# Side-chain substitutions in a minibinder against an Enterobacterales cytoplasmic protein

The target is a cytoplasmic protein from Enterobacterales, possibly a single domain of it.

Target sequence: MFDIRNEEFTFAIAPFERVVDNEADPVNHHWDWIQSWVEFSVSGLKVAFKTEFTVGELKMLKKEFSAFHQALINQQKIRSFNYQSDIHQLDMILTNEKSIDGVTVDFILRPEPHADSVQVKGSFGLDESYFPDILNRLDEMIQWQN

Starting binder sequence: MIKLGELEPDLRRHVFRRARQALKAEFGIEDEDIHYALAEILAERISDDKLEASVYLRDGRRLDLIIDIG

Co-folded model of the target and the binder:
Amino acid sequence: MFDIRNEEFTFAIAPFERVVDNEADPVNHHWDWIQSWVEFSVSGLKVAFKTEFTVGELKMLKKEFSAFHQALINQQKIRSFNYQSDIHQLDMILTNEKSIDGVTVDFILRPEPHADSVQVKGSFGLDESYFPDILNRLDEMIQWQN
Amino acid sequence: MIKLGELEPDLRRHVFRRARQALKAEFGIEDEDIHYALAEILAERISDDKLEASVYLRDGRRLDLIIDIG
């Protein structure tokens, strides 16, 4: 379960089903889909919806979160990362331009993938302490079995 | 045209498979690079058994294809 919580908000992604691609790659499984619940809550607002991610895009997310984690450890700035999920229900921009000690995550949630659907936009900061759990949860999603 | 995510799940997975195969065939984009390269997939059912997909890359390239769905 991808899960970021503090006193002010919760942002969570929980896998619940793996859909295997019919052109299975016994080595990589890159094109399997991981169906997930997304939850975001703050005082006065709760958002929850289903989405899905390919294993490949989750591996890309893991690679990029790892790079930001190393940047925080090494007190280095790196290029921002702009993520859009394959079905465009989750956008994230990761930056460490404002502080070498933290990563800003600017996000957009689209509960329904319609062109005119409601969007929920927000921002939160991650210090180094969040990254081990984020990376472990991305591995859990990548390795999810029914 | 509608977005990939607006399609029924089995259909969007089928469309996505055909799009990634076409990107590899036409542009040589390998599996590990697709998620960095892809900007948008738009689709329109044109008959009971055909769907038109437009695949847009972040670098501005575009690929159009007709997908069998019947």

All structures and binding outcomes described here are computed predictions, not measurements.

(1) R12N is flagged for a possible large loss of affinity. In the starting design, Arg12 on the binder's first helix forms a salt bridge with target Glu52 and rests against target Ile87. Asparagine, shorter and uncharged, loses the bridge and only grazes Ile87, which suggests that the site rewards reach and positive charge. The backbone hydrogen bond from binder Ala39 to target His88 also disappears. The starting design remains the reference, the best design so far.

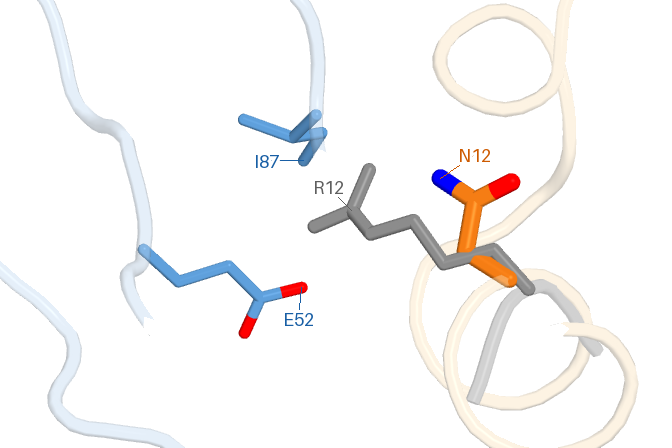
R12N beside target Glu52 and Ile87, with the old side chain in gray, the new one in orange and target residues in blue. Here and below, any dashes link polar atoms that lie close in one sampled model; a bond that most other predictions lack is treated as absent in the text.

(2) As far as binding the target goes, Y56V is predicted to be beneficial. Position 56 lies on the binder's second strand, and neither residue makes steady contact with the target. Binder His35 stops packing against target Thr54, and the Ala39 hydrogen bond is lost here too, so the contacts do not explain the gain. Valine's preference for strands may suit the binder's own fold. This variant becomes the reference.

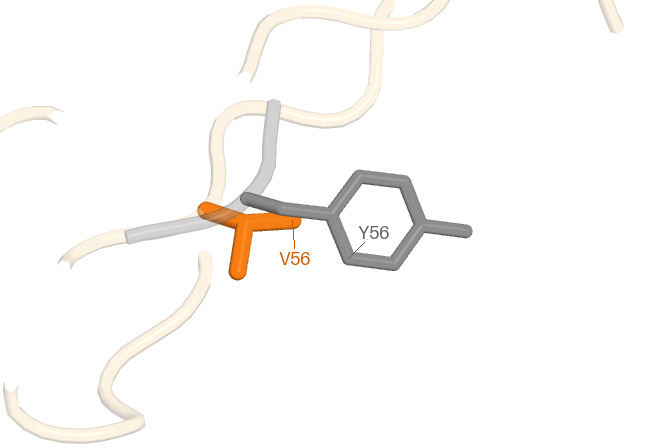
Y56V, with no target residue close enough to be drawn.

(3) For K3P, H35T and A43V together, the model expects binding to strengthen. On the binder's second helix, His35 packs against target Trp31, Gly56, Glu57 and Met60 and hydrogen-bonds to Thr54 and Asp86. The smaller threonine keeps Glu57 and Met60 and hydrogen-bonds to target His30 instead. In the binder's opening loop, Pro3 meets target Ala115, whereas lysine only brushes His88; position 43, on the first strand, has no steady contact either way. Binder Glu6 gains a hydrogen bond to the Ala115 backbone and binder Glu32 a salt bridge with target Lys63, while binder Glu40 leaves His88. No single substitution can be credited, and all three enter the reference.

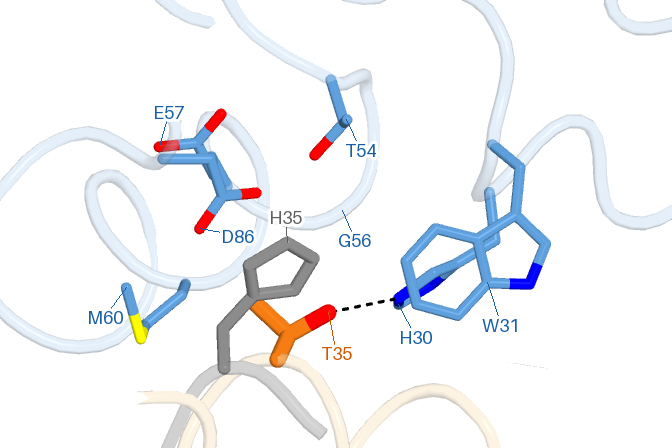
H35T among target His30, Trp31, Thr54, Gly56, Glu57, Met60 and Asp86.

(4) In silico, I69V should leave affinity about where it is. This loop position near the binder's C-terminus has no steady target contact with either side chain, so the removal of one methyl group plausibly goes unnoticed at the interface. The reference keeps Ile69.

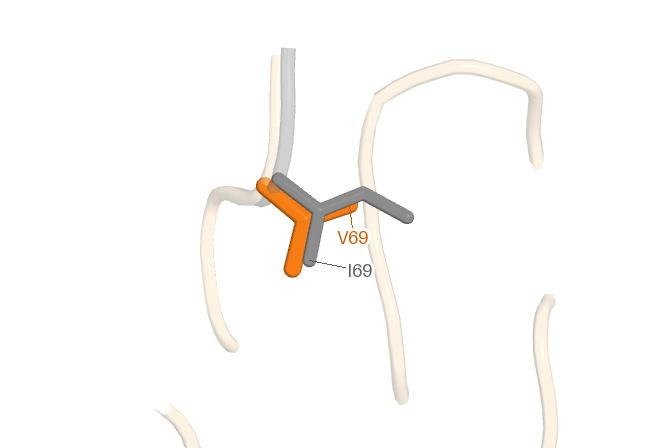
I69V, which has no target residue near enough to show.

(5) The prediction for E32A flags a possible steep drop in affinity. Glu32, on the binder's second helix, pairs with Lys63 on a target helix. Alanine cannot form that salt bridge and makes only glancing contact with target His30. Since no other contact is lost, the charge pair seems to matter a great deal, and Glu32 stays.

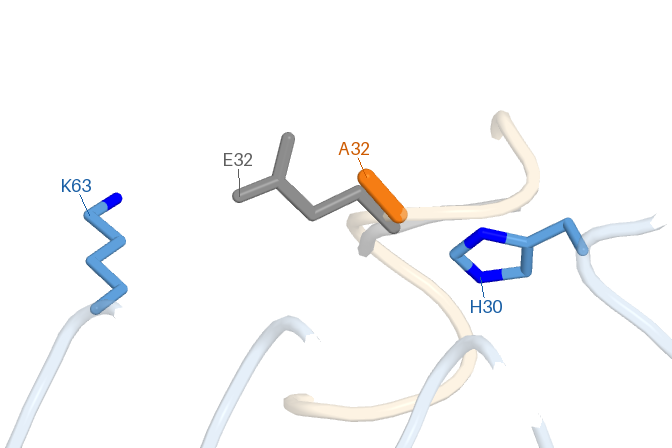
E32A with target His30 and Lys63.

(6) Where binding is concerned, Y36F is computed to be strongly detrimental. Tyr36, a turn further along the same binder helix, lies against target Met60 and hydrogen-bonds to target Glu64. Phenylalanine packs against Met60 and Lys63 but has no hydroxyl to offer Glu64. Binder Asp31 also loses its packing and backbone hydrogen bond with target His30, and the Glu32 salt bridge breaks, suggesting that the tyrosine helps position the whole helix. The reference is unchanged.

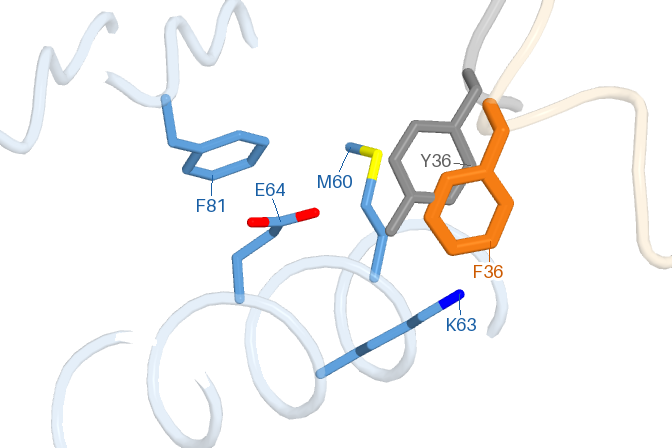
Y36F near target Met60, Lys63, Glu64 and Phe81.

(7) With R12Q, R13H and E32D combined, the model expects binding to fall sharply. In the reference, binder Arg12 and Arg13 both form salt bridges with target Glu52, and Arg13 also lies across target Val19 and Trp33. The variant cannot be placed reliably on the target, so its contacts are unknown. Removing both positive charges while shortening the acid that reaches target Lys63 probably disturbs two anchoring sites at once. None of the three is retained.

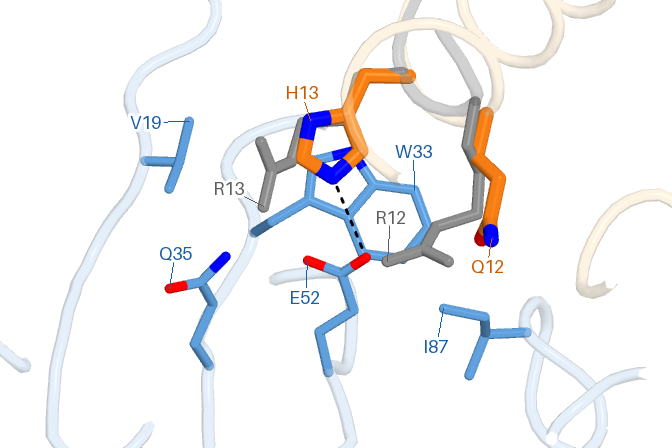
R13H and R12Q with target Val19, Trp33, Gln35, Glu52 and Ile87.

(8) In silico, R12M should lower affinity. Methionine packs against target Trp33, Glu52 and Ile87 but cannot reproduce arginine's salt bridge. The predicted loss is milder than that for asparagine, although against a different reference. A long nonpolar chain therefore seems to do part of arginine's job, with the charged tip supplying the rest. Arg12 is kept.

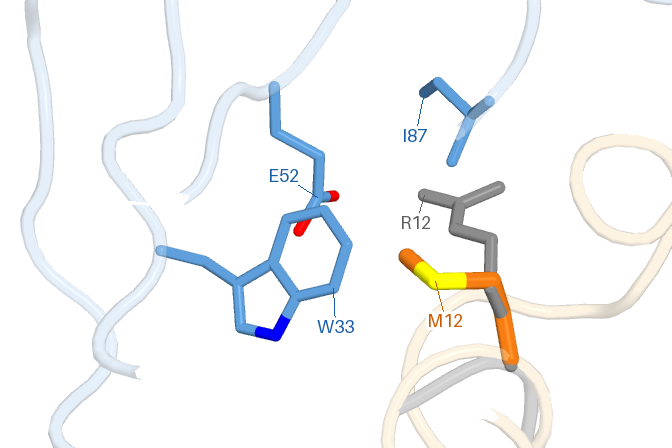
R12M against target Trp33, Glu52 and Ile87.

(9) D31M draws a flag for a possible major loss of affinity. Asp31, on the binder's second helix, packs against target loop residues His30 and Trp31 and hydrogen-bonds to both, to His30 by way of backbone. Methionine touches target Asp25 and Trp31 but makes neither bond. Binder Arg20 switches its salt bridge from target Asp21 to Asp86, while binder Glu32 loses its bridge and Thr35 its bond to His30. A short polar side chain appears to hold this region in register, and the reference stands.

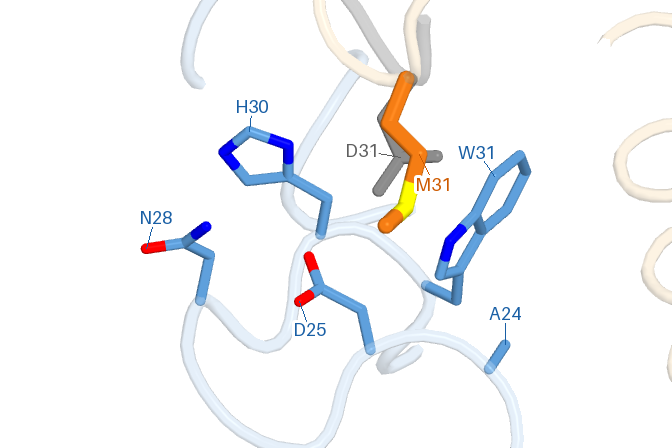
D31M beside target Ala24, Asp25, Asn28, His30 and Trp31.

(10) For target binding, the combination of G5E, R12Y and F16E is predicted to be highly detrimental. In the reference, Phe16 on the binder's first helix sits among target Trp31, Trp33, Thr54 and Asp86, and loop residue Gly5 lightly touches target Ile87 and Pro113. No dependable binding arrangement emerges for the variant. A glutamate at 16 would put negative charge beside Asp86 in a largely aromatic site, and tyrosine at 12 cannot form a salt bridge with target Glu52, but their separate effects are unknown. The set is discarded.

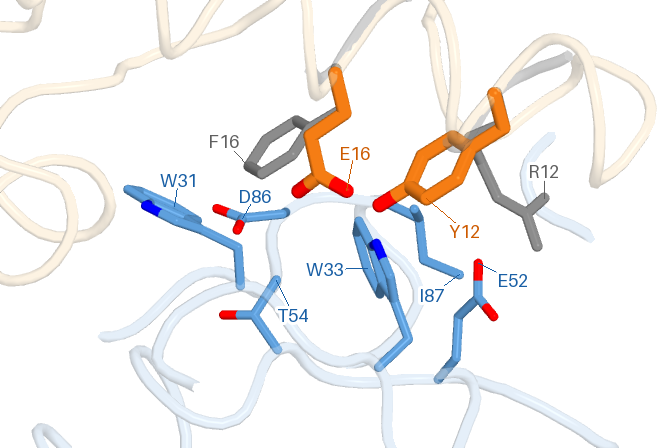
F16E and R12Y laid onto the earlier design's pose, with target Trp31, Trp33, Glu52, Thr54, Asp86 and Ile87.

(11) For F16H, Y36E and E40M, the model expects binding to weaken. Binder His16 retains both target tryptophans and hydrogen-bonds to Asp86, but leaves Thr54. Binder Glu36 still touches target Met60 and trades the Glu64 hydrogen bond for a salt bridge with Lys63, which binder Glu32 loses. On the first strand, Met40 gives up glutamate's faint contact with target His88. The new polar contacts apparently do not repay what is lost, and the reference is unchanged.

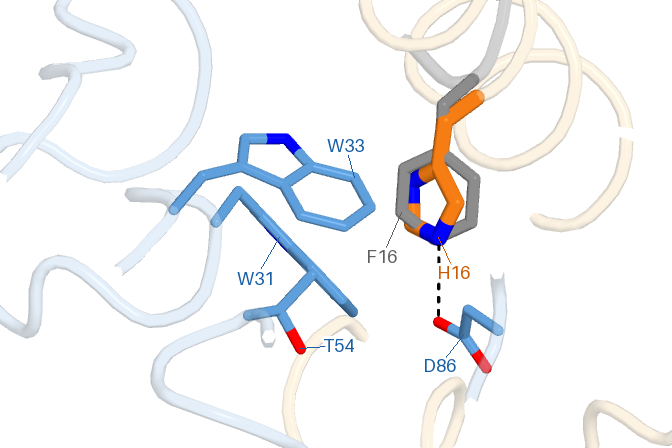
F16H among target Trp31, Trp33, Thr54 and Asp86.

(12) In silico, E6M, R17Q and L38Y together should lower affinity substantially. In the binder's opening loop, Met6 still packs against target His114 but loses the hydrogen bond to the Ala115 backbone. On the first helix, Gln17 hydrogen-bonds to target Glu23 in place of arginine's salt bridge with Asp21. Loop residue Tyr38 gains a hydrogen bond to target Asp86, which leucine scarcely reaches. Binder Asp31 and Thr35 also lose their bonds to target His30, and Glu32 its bridge. These losses may outweigh the gains, though no one substitution can be blamed, and none is carried forward.

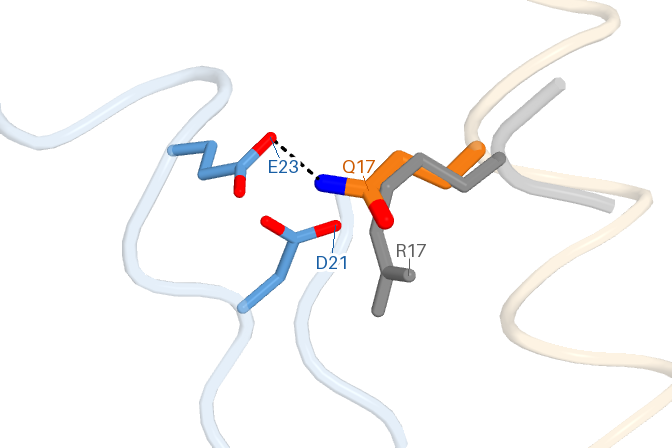
R17Q with target Asp21 and Glu23.

(13) D31E is flagged for a possible large decline in affinity. The charge is conserved, but the extra methylene brings it close to the like charge of target Asp25. Glutamate still packs against target Trp31, yet loses both of aspartate's hydrogen bonds, and the polar contacts of binder Glu6, Glu32 and Thr35 go as well. Taken with D31M, this suggests that length matters here and that charge alone is insufficient. Asp31 stays.

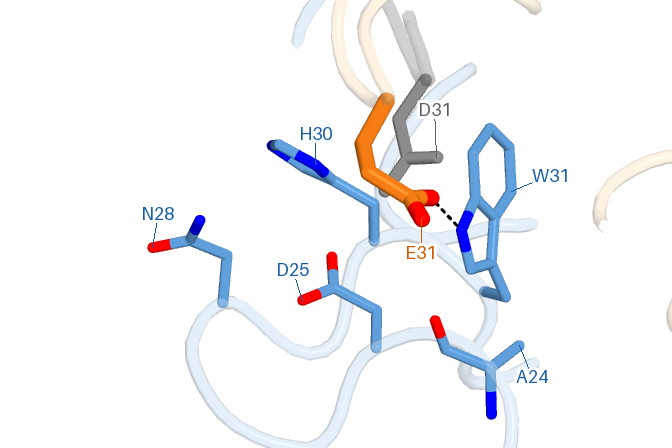
D31E near target Ala24, Asp25, Asn28, His30 and Trp31.

(14) As regards binding, R13T, R20N and D31G are jointly predicted to be very detrimental. The model finds no convincing placement for this variant. In the reference, binder Arg13 pairs with target Glu52, and Arg20, on the same helix, pairs with target Asp21 and packs against Trp31. Removing both arginines along with the Asp31 side chain probably strips too much from the acidic and aromatic surface they cover. The reference is retained.

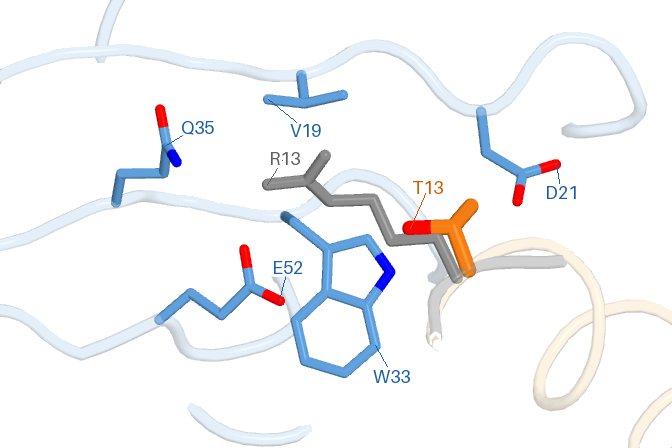
R13T laid onto the earlier design's pose, with target Val19, Asp21, Trp33, Gln35 and Glu52.

(15) For Y36S, the model expects binding to fall markedly. Serine has a hydroxyl but makes no steady contact, presumably because it is too short to reach target Met60 or Glu64. As with Y36F, binder Asp31 loses its hold on target His30 and the Glu32 salt bridge breaks. Neither a ring nor a hydroxyl alone seems to replace tyrosine, which remains in the reference.

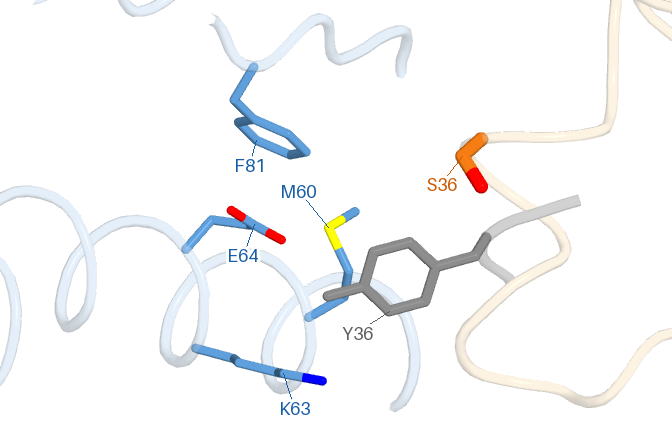
Y36S with target Met60, Lys63, Glu64 and Phe81.

(16) In silico, R12K, R20H and I34L should reduce affinity greatly, although each is chemically modest. Binder Lys12 preserves the contacts with target Glu52 and Ile87, and Leu34, on the second helix, packs against target Trp31 as isoleucine does. Binder His20 also touches Trp31 but lacks the salt bridge to target Asp21. Binder Phe16 comes away from Trp31, and Asp31 loses both hydrogen bonds. The damage appears to centre on the target's Trp31, but cannot be assigned to one substitution. All three are dropped.

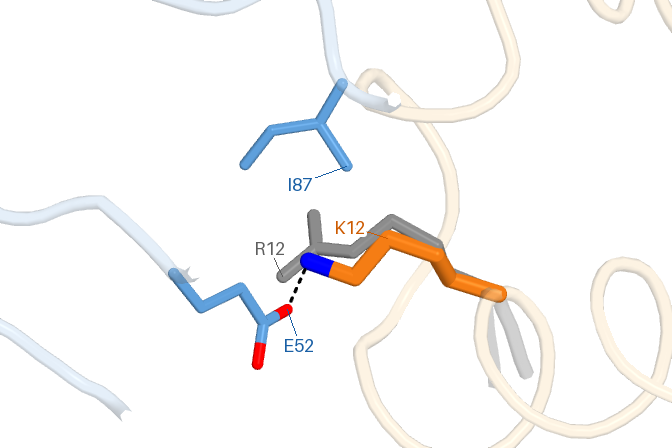
R12K beside target Glu52 and Ile87.

(17) I29M is flagged for a possible gain in affinity. Position 29 lies in the loop before the binder's second helix, and neither side chain contacts the target steadily. The contacts thus offer no explanation, although an effect on how the loop sets that helix is conceivable. This variant becomes the reference.

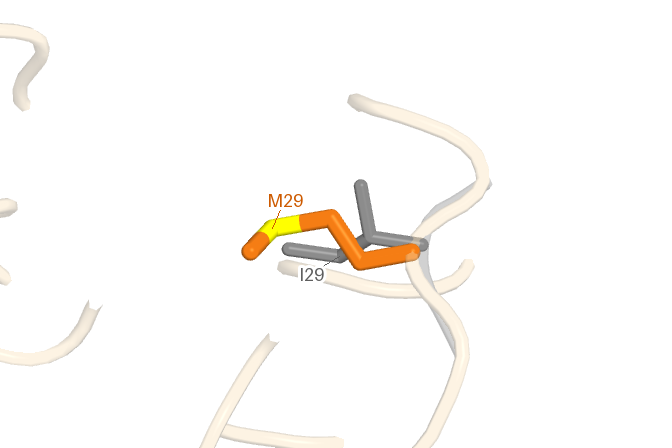
I29M, with no target residue within drawing range.

The best design overall carries K3P, I29M, H35T, A43V and Y56V. Its interface is modelled with confidence, and it is predicted to bind far better than the starting design.

Final binder sequence: MIPLGELEPDLRRHVFRRARQALKAEFGMEDEDITYALAEILVERISDDKLEASVVLRDGRRLDLIIDIG

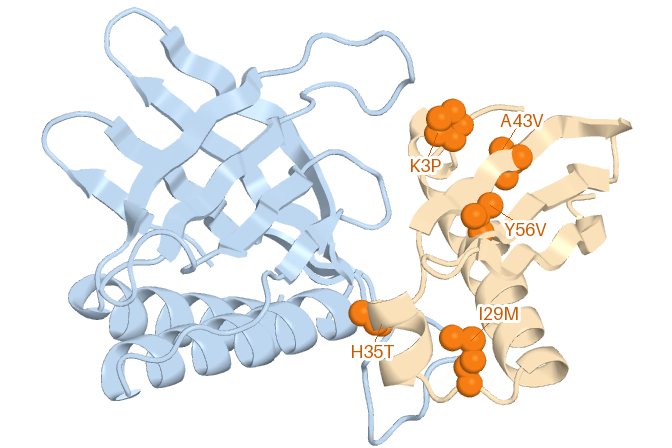
The final complex, with the target in pale blue, the binder in pale orange and the side chains that differ from the start as orange spheres.

The predictions favor a binder that engages this target with two helices. On the first, they favor long, positively charged side chains: Arg12 and Arg13 for target Glu52, and Arg17 and Arg20 for target Asp21. Between them, an aromatic Phe16 fits against target Trp31 and Trp33. Only position 12 is tested alone, so the case for the others rests on their contacts and on combined substitutions.

On the second helix, the predictions favor a short acid, Asp31, at target His30 and Trp31; Glu32 opposite target Lys63; and Tyr36, whose ring covers target Met60 while its hydroxyl reaches Glu64. Binder Ile34 adds nonpolar packing on Trp31, and the small polar Thr35 bonds to His30. At the margins, binder Glu6 meets target His114 and Ala115, and binder Ala39 and Glu40 meet target His88.

The changes to avoid, on these predictions, are removing the charge at binder position 12 or 32, lengthening the side chain at 31 toward target Asp25, and giving up either the ring or the hydroxyl at 36. The model favors preserving these contacts while exploring positions away from the interface, such as 29 and 56, where single substitutions improve predicted binding without steadily touching the target.